# Side-chain changes in a nanobody against a Bacillaceae DUF309 protein

A lone histidine sat amid acidic, polar and aliphatic side chains at the largely helical site on the target, a DUF309 domain-containing protein from Bacillaceae. All structures and outcomes described here were computed, and remain plausible predictions that no experiment has checked.

Target sequence: MYPEEYIQYLVHFHADRDYFECHEVLEEYWKEADPRNKDSVWVGLILFAVSAYHHRRGNFKGAERTLRKSRSILDKVPLQLKELGISAREFTLLISGRLEGIAKGEPYSSPFIPLADHELASLCIRTAESLGLVWGSPSDLSDRMLIHRHSMRDRTDVILERKAAWDARNDTE

Starting nanobody (VHH) sequence: QLQLVESGGGLVQAGGSMRLSCAASRNISNYPVGWHRQAPGKQRELVAKIYARYTIYADSVKGRFTISRDNTKNTVYLQMNSLKVEDTAVYYCAAGQISGPFAYWGQGTQVTVSS

Here is the predicted structure of the unmutated complex.
């Protein structure tokens, strides 16, 4: 029903707050499914996690830039969000509220993607429990490996920026 | 389809060690992989599971067995130490989704622990 990589994303996003793993699982899926689609819901979800990663590290500029890109993509695909069991309206409100907070320098808080499909939410909760995790747990700020995964910062932003620039050049022609 | 091939089984004396290997036909780094075993006349049971940085063990093997993976070789290992006669079984490698049952199974490899 839902892609395996999407379930993995939701579990990591909400249970262990491993935003690097969120990026890795969806990037692999996105590269297989539709790597040239700049309006891909997967790119929007990746950037949402990357924004949370930057915000958690105190990188407000990176958090704002990635979240604005996420919003611009996700605003164009409300039906795809609905197909993924997400309340597009609530997600839009969440994103807008987080952008305002980042602009004001508000500290990071652990977000919740609004899942309207209760069976999906229940599945993700049970999946997290099977790994020994608790759904909805806040970020463990004492876990230096979780917080400071350099490969996400060094490669993900560059790859997405190069992809976005390349797609923009090709789309205007 | 994904294919899984177990190796490393055989005969070992109680107290000994053995390592099982599960080679996958393609990249399984994002998939849960589990080792299961089935002793004669018993139900198949999960022995160990690995997904990302998380590992889960059956109580009967905790502290004696270690599951690990080498993603560059698409291979998952089960290191079995301090083996007991009760560990005698056919051991199966399986892969699946984190939210569902294991969908891909190997043919199994026999482990026999003699006293």
């Amino acid at each position: 029903m839902y892609p395996e990589e999407y379930i993995q994303y939701l579990v990591h996003f909400h249970a262990d707050r491993d935003y690097f793993e969120c990026h890795e699982v969806l990037e692999e899926y996105w590269k297989e499914a539709d790597p040239r689609n700049k309006d891909s819901v997967w790119v929007g979800l990746i950037l949402f996690a990357v924004s949370a990663y930057h915000h958690r590290r105190g990188n407000f500029k990176g958090a704002e830039r990635t979240l604005r890109k996420s919003r611009s993509i996700l605003d164009k695909v409300p039906l795809q969000l609905k197909e993924l069991g997400i309340s597009a309206r609530e997600f839009t409100l969440l994103i807008s509220g987080r952008l305002e907070g980042i602009a004001k320098g508000e500290p990071y808080s652990s977000p919740f993607i609004p899942l309207a499909d209760h069976e999906l939410a229940s599945l993700c909760i049970r999946t997290a429990e099977s790994l020994g995790l608790v759904w909805g747990s806040p970020s463990d700020l004492s876990d230096r490996m979780l917080i400071h995964r350099h490969s996400m910062r060094d490669r993900t932003d560059v790859i997405l920026e190069r992809k976005a620039a390349w797609d923009a050049r090709n789309d205007t022609e | 389809q994904l294919q899984l091939v177990e190796s490393g089984g055989g005969l070992v004396q109680a107290g000994g060690s053995m390592r099982l290997s599960c080679a996958a036909s393609r990249n399984i780094s994002n998939y849960p992989v589990g080792w299961h075993r089935q002793a004669p006349g018993k139900q198949r049971e999960l022995v160990a599971k690995i997904y990302a940085r998380y590992t889960i063990y059956a109580d009967s093997v905790k502290g004696r067995f270690t599951i690990s993976r080498d993603n560059t070789k698409n291979t998952v290992y089960l290191q079995m130490n301090s083996l007991k006669v009760e560990d005698t079984a056919v051991y199966y490698c399986a892969a699946g989704q984190i939210s569902g049952p294991f969908a891909y199974w190997g043919q199994g490899t026999q482990v026999t622990v003699s006293s």

Numbering runs sequentially along each chain rather than by an antibody scheme. In the starting design, which served as the first lead, binder Y51 in CDR2 lay against that histidine, target H12. CDR1 reached target Q8 and E28, while CDR3 spanned residues including target E4, L123 and T127.

## Y54R and Q97N

The changes Y54R and Q97N were together predicted to weaken binding. Binder Y54 had hydrogen-bonded to target D16 and rested against D16 and L133, while binder Q97 touched target E4. The variant could not be placed reliably, so neither change could be singled out.

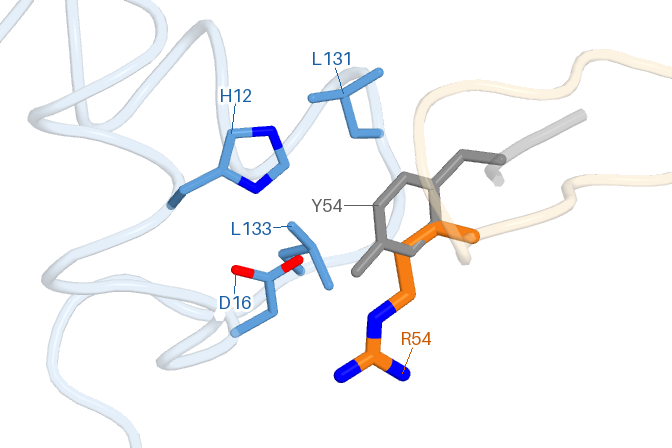
Y54R near target H12, D16, L131 and L133, with the old side chain in gray, the new one in orange and target residues in blue. Each close-up shows one of several predicted models, with close polar atoms joined by dashes; the description keeps to bonds found in a majority of the models.

## N30R

N30R was predicted to strengthen binding greatly, and the variant became the current lead. In CDR1, the asparagine had hydrogen-bonded to target E28 and, through its backbone, to Q8. Arginine kept the backbone bond and formed salt bridges with target E21, E24 and E28. Its length and positive charge probably suited this row of helical glutamates better than a short, neutral amide.

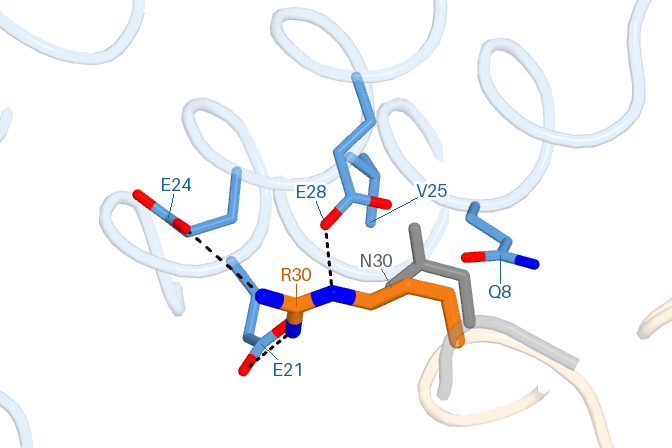
N30R beside target Q8, E21, E24, V25 and E28.

## Y51N and I98T

The variant carrying Y51N and I98T scored far below the current lead. Binder Y51 had hydrogen-bonded to target Q8 and H12 and leaned on L131, while binder I98 nestled among target E4, I7, Q8, T127 and L131. No dependable pose emerged. The smaller, polar replacements probably gave up packing, although their effects were not separated.

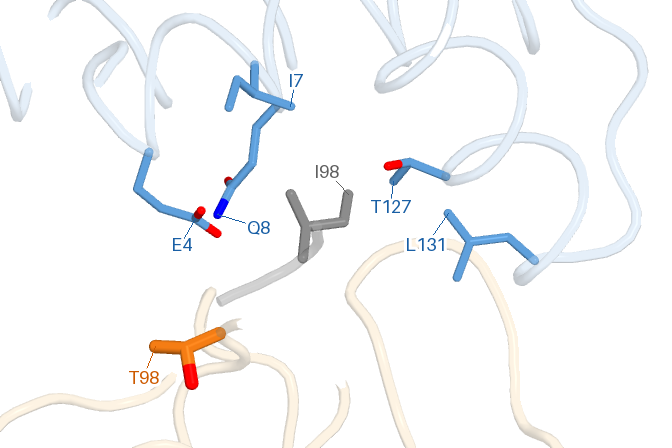
I98T superimposed on the earlier pose, with target E4, I7, Q8, T127 and L131.

## R30L and S99G

Combining R30L with S99G was predicted to be strongly deleterious. The variant's position on the target was uncertain, but leucine could not have reproduced the salt bridges from binder R30 to the target glutamates. Glycine also removed the side chain of binder S99, which had lain against target L123. Both losses may have contributed.

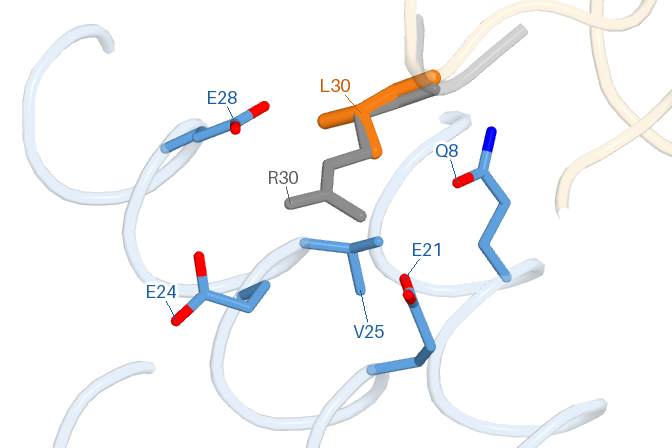
R30L overlaid on the earlier pose, with target Q8, E21, E24, V25 and E28.

## Y54R and Q97K

With Y54R and Q97K, the nanobody underperformed the current lead in silico. Binder R54 still touched target L133, and binder K97 lay against target E4 without forming a salt bridge. Target D16, however, lost both its hydrogen bond from binder position 54 and its salt bridge with binder R53. Extra positive charge near acidic residues apparently did not make up for these specific pairings.

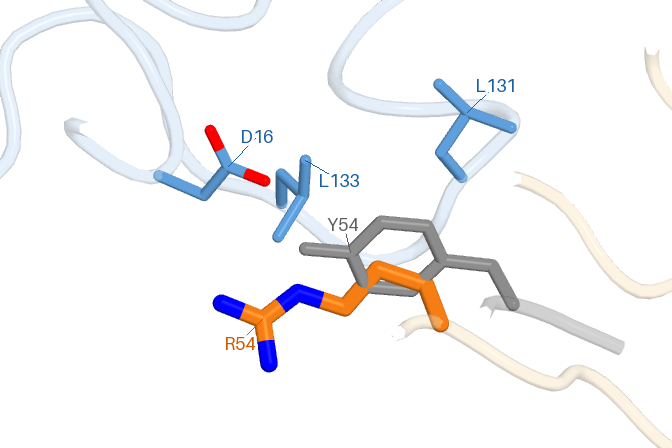
Y54R with target D16, L131 and L133.

## R30H and R53E

R30H and R53E were jointly predicted to impair binding severely. Binder R30 had paired with the target's helical glutamates, and binder R53 with target D16 and D18. The new contacts could not be established. Histidine is shorter than arginine and mostly neutral, and glutamate would face like charges, so both sets of salt bridges were probably forfeited.

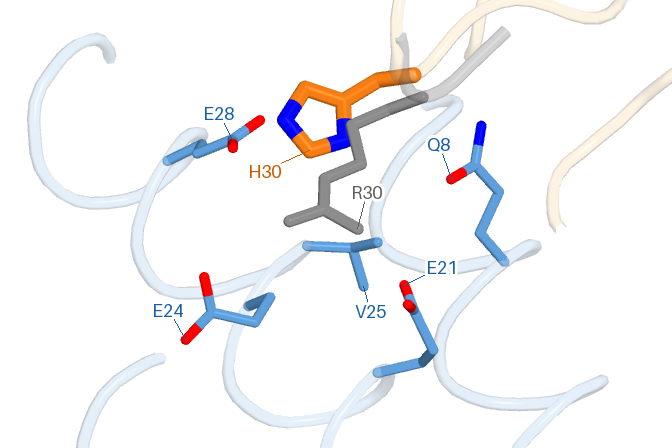
R30H laid onto the earlier pose, with target Q8, E21, E24, V25 and E28.

## S29R and A52L

The S29R and A52L variant outperformed the current lead in silico and replaced it, retaining N30R. Neither original residue had made a lasting contact. Binder R29 in CDR1 now formed a salt bridge with target E21, despite the nearby positive charge of target R149, and binder L52 in CDR2 settled against the same glutamate. Binder K49 also gained a hydrogen bond to the target S130 backbone, while binder Y51 let go of target Q8. Either longer side chain may have helped by extending the interface.

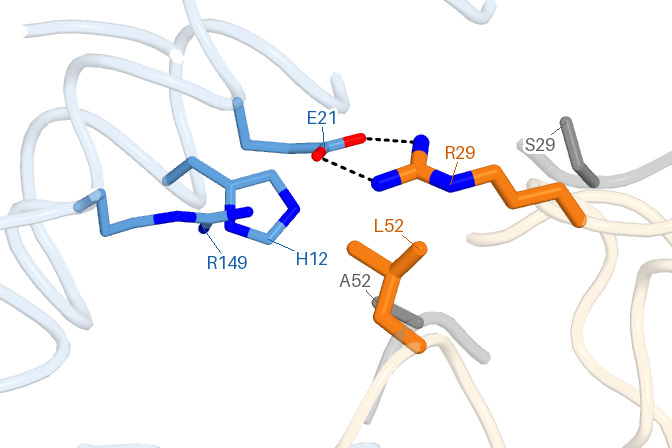
S29R and A52L with target H12, E21 and R149.

## K49H and L52K

K49H with L52K was predicted to weaken binding sharply. Binder H49 lost the hydrogen bond to target S130 and only grazed L131. Binder K52 gained a salt bridge with target E21 and contact with H12. The lost bond, or the cost of partly burying a lysine, may have outweighed the new ion pair.

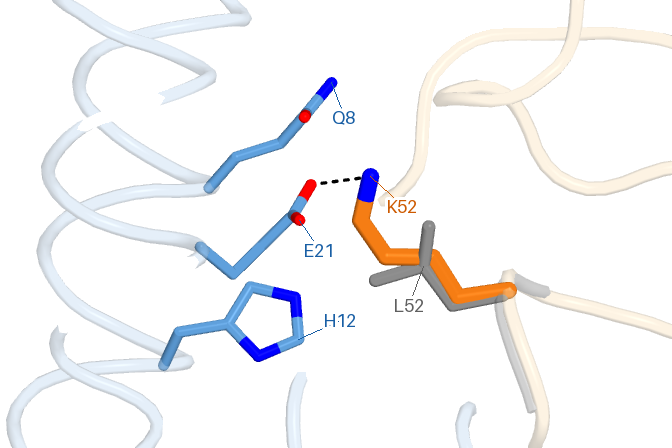
L52K with target Q8, H12 and E21, the old binder superimposed on the new pose.

## R29L and S99F

A variant with R29L and S99F scored far below the current lead. Binder L29 gave up the salt bridge to target E21 and found no stable partner. In CDR3, binder F99 kept target L123 and also reached E4 and I7. The lost charge was a plausible cause, though a poor fit of the bulky ring could not be excluded.

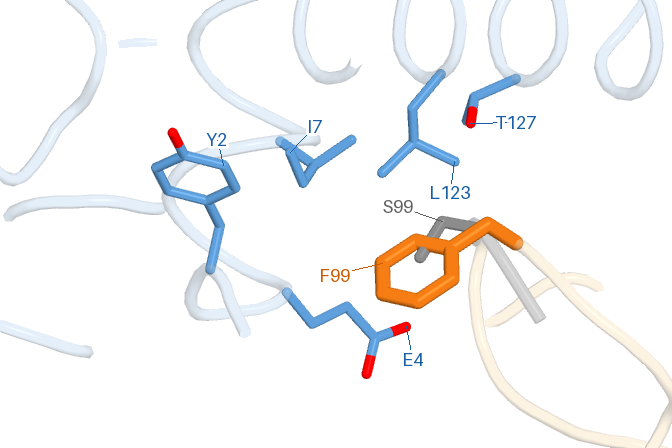
S99F among target Y2, E4, I7, L123 and T127.

## Y51H

On its own, Y51H was predicted to be highly deleterious. Histidine stayed against target L131 but lost the hydrogen bond and packing that tyrosine had made with target H12. A new salt bridge between binder R29 and target E28 did not compensate. The result suggested that tyrosine's larger ring and hydroxyl supplied the reach needed here.

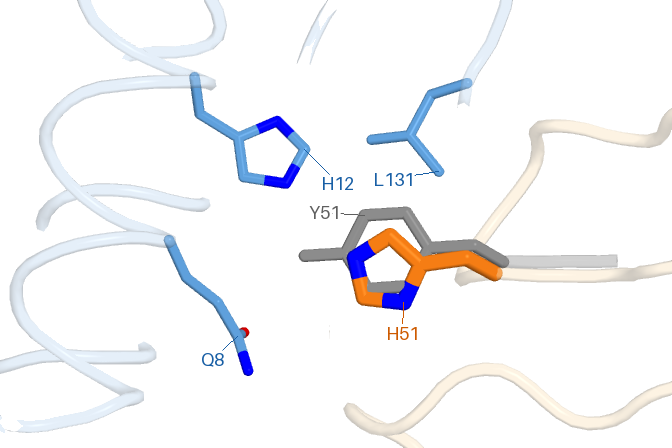
Y51H with target Q8, H12 and L131.

## I98L

The I98L change was predicted to be neutral and was not carried forward. Leucine preserved the backbone hydrogen bond to target E4 and the packing against Q8, T127 and L131, though not that against E4. Other contacts shifted in both directions. An aliphatic side chain of equal size seemed to serve about as well.

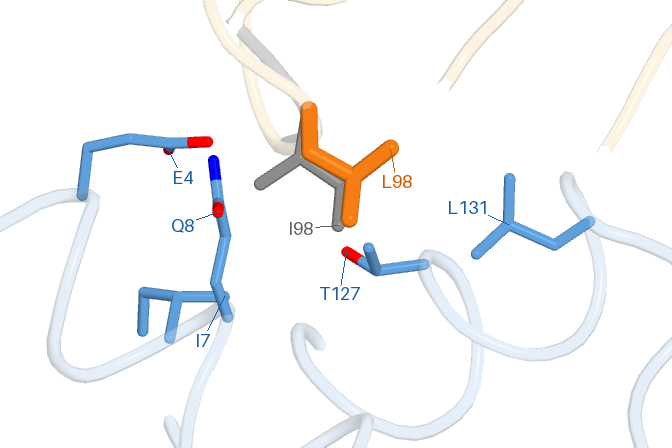
I98L among target E4, I7, Q8, T127 and L131.

## R30S and L52F

Together, R30S and L52F were predicted to impair binding. Binder S30 kept the backbone bond to target Q8, but offered only a hydrogen bond to E28 in place of salt bridges with E21 and E28. Binder F52 spread across target H12, D18, E21 and R149. Given the earlier N30R result, the missing arginine was the likelier cause.

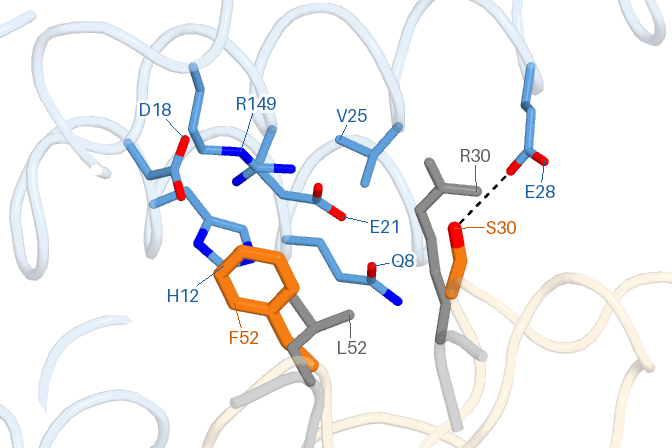
R30S and L52F with target Q8, H12, D18, E21, V25, E28 and R149.

## S99G

S99G alone underperformed the current lead in silico. Serine had rested on target L123, whereas glycine merely brushed T127. Removing the side chain probably cost a small but useful contact, and may also have made CDR3 more flexible.

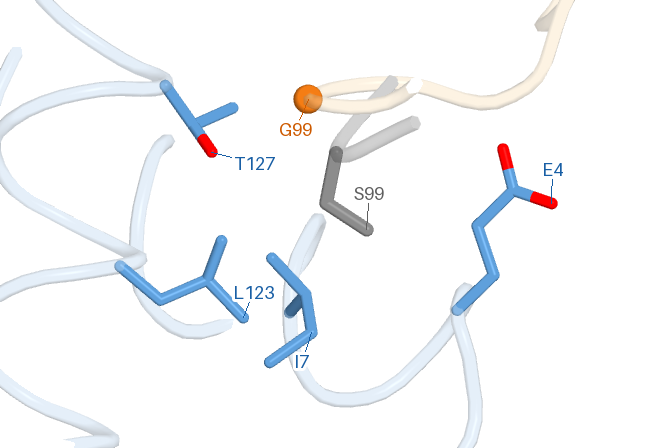
S99G near target E4, I7, L123 and T127.

## L52I and R53K

The pair L52I and R53K scored below the current lead. Binder I52 still touched target E21, but binder K53 lost the salt bridges to target D16 and D18 and made only glancing contact with D143. Positive charge alone thus appeared insufficient, perhaps because arginine's broad guanidinium group spans neighbouring carboxylates more readily. A contribution from L52I remained possible.

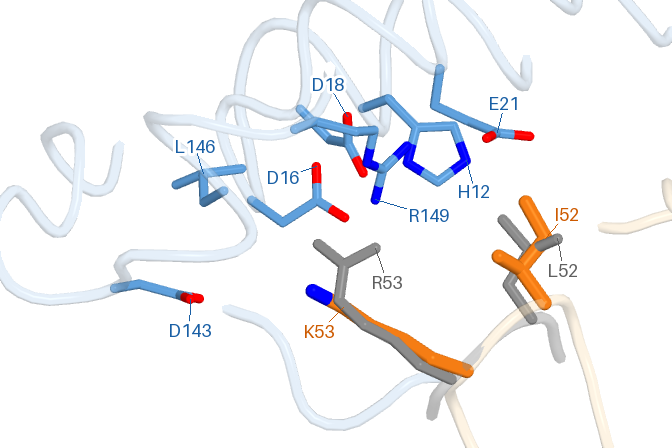
L52I and R53K with target H12, D16, D18, E21, D143 and R149.

## P32L and Q97D

P32L and Q97D were predicted to improve binding greatly, and both entered the current lead. In CDR1, binder P32 had lacked a persistent contact, and leucine only just reached target L131. Binder D97 lay against target E4, as glutamine had, but brought like charges together. Binder Y51 regained its hydrogen bond and packing with target Q8, so replacing proline may have let the loops settle differently. The contacts did not explain a gain this large.

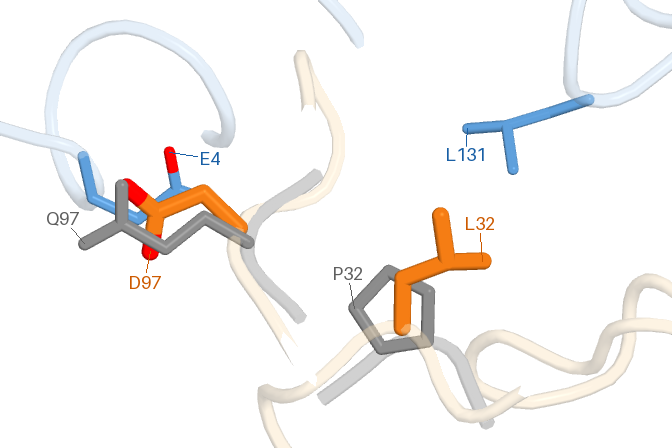
P32L and Q97D with target E4 and L131.

## S99T

S99T scored about level with the current lead, and serine was retained. Threonine rested against target L123 just as serine had, so its extra methyl group seemed to be tolerated without adding anything useful.

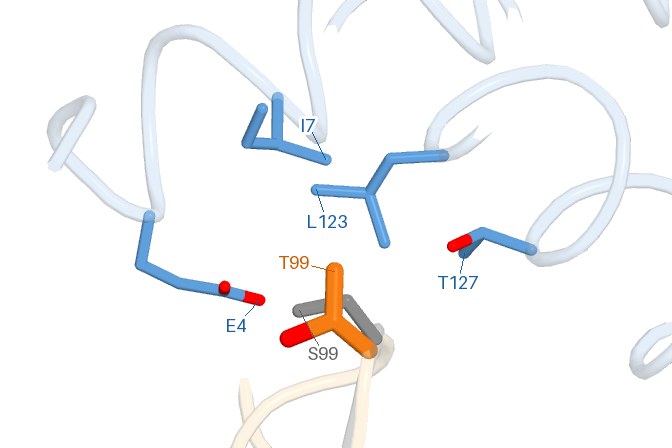
S99T near target E4, I7, L123 and T127.

## The final design and the target's preferences

The best design overall carried S29R, N30R, P32L, A52L and Q97D, and was predicted to bind far better than the start, with a confidently modelled interface.

Final sequence: QLQLVESGGGLVQAGGSMRLSCAASRNIRRYLVGWHRQAPGKQRELVAKIYLRYTIYADSVKGRFTISRDNTKNTVYLQMNSLKVEDTAVYYCAAGDISGPFAYWGQGTQVTVSS

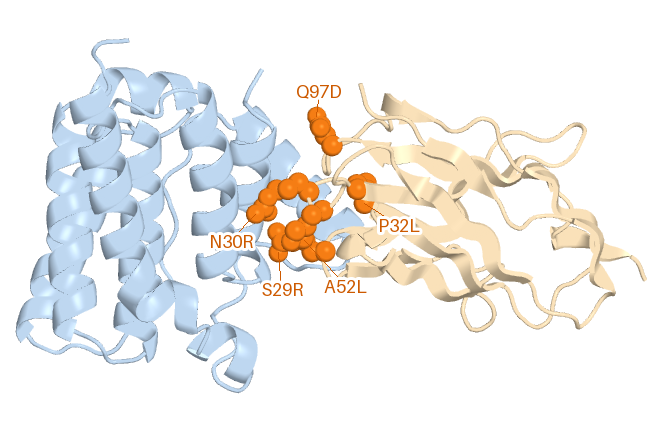
The final complex, with the target in pale blue, the binder in pale orange and side chains that differ from the start as orange spheres.

The predictions most clearly favored arginine at binder position 30, facing the target's helical glutamates, and tyrosine at position 51, against target Q8, H12 and L131. Single changes also supported isoleucine or leucine at binder position 98, near target Q8 and T127, and serine or threonine at position 99, against target L123.

Paired changes gave less direct support for binder R29 and L52 at target E21, binder R53 at target D16 and D18, binder Y54 at target D16 and L133, and binder K49 at the target S130 backbone. Binder L32 and D97 were favored together, for unclear reasons.

The predictions disfavored variants that replaced the binder's interface arginines, shortened Y51 or put glycine at position 99. Variants adding positive charge at binder positions 52, 54 or 97 also fared worse. This acidic site appeared to want arginines placed where they could reach its carboxylates, with the aromatic and aliphatic packing beside them left intact.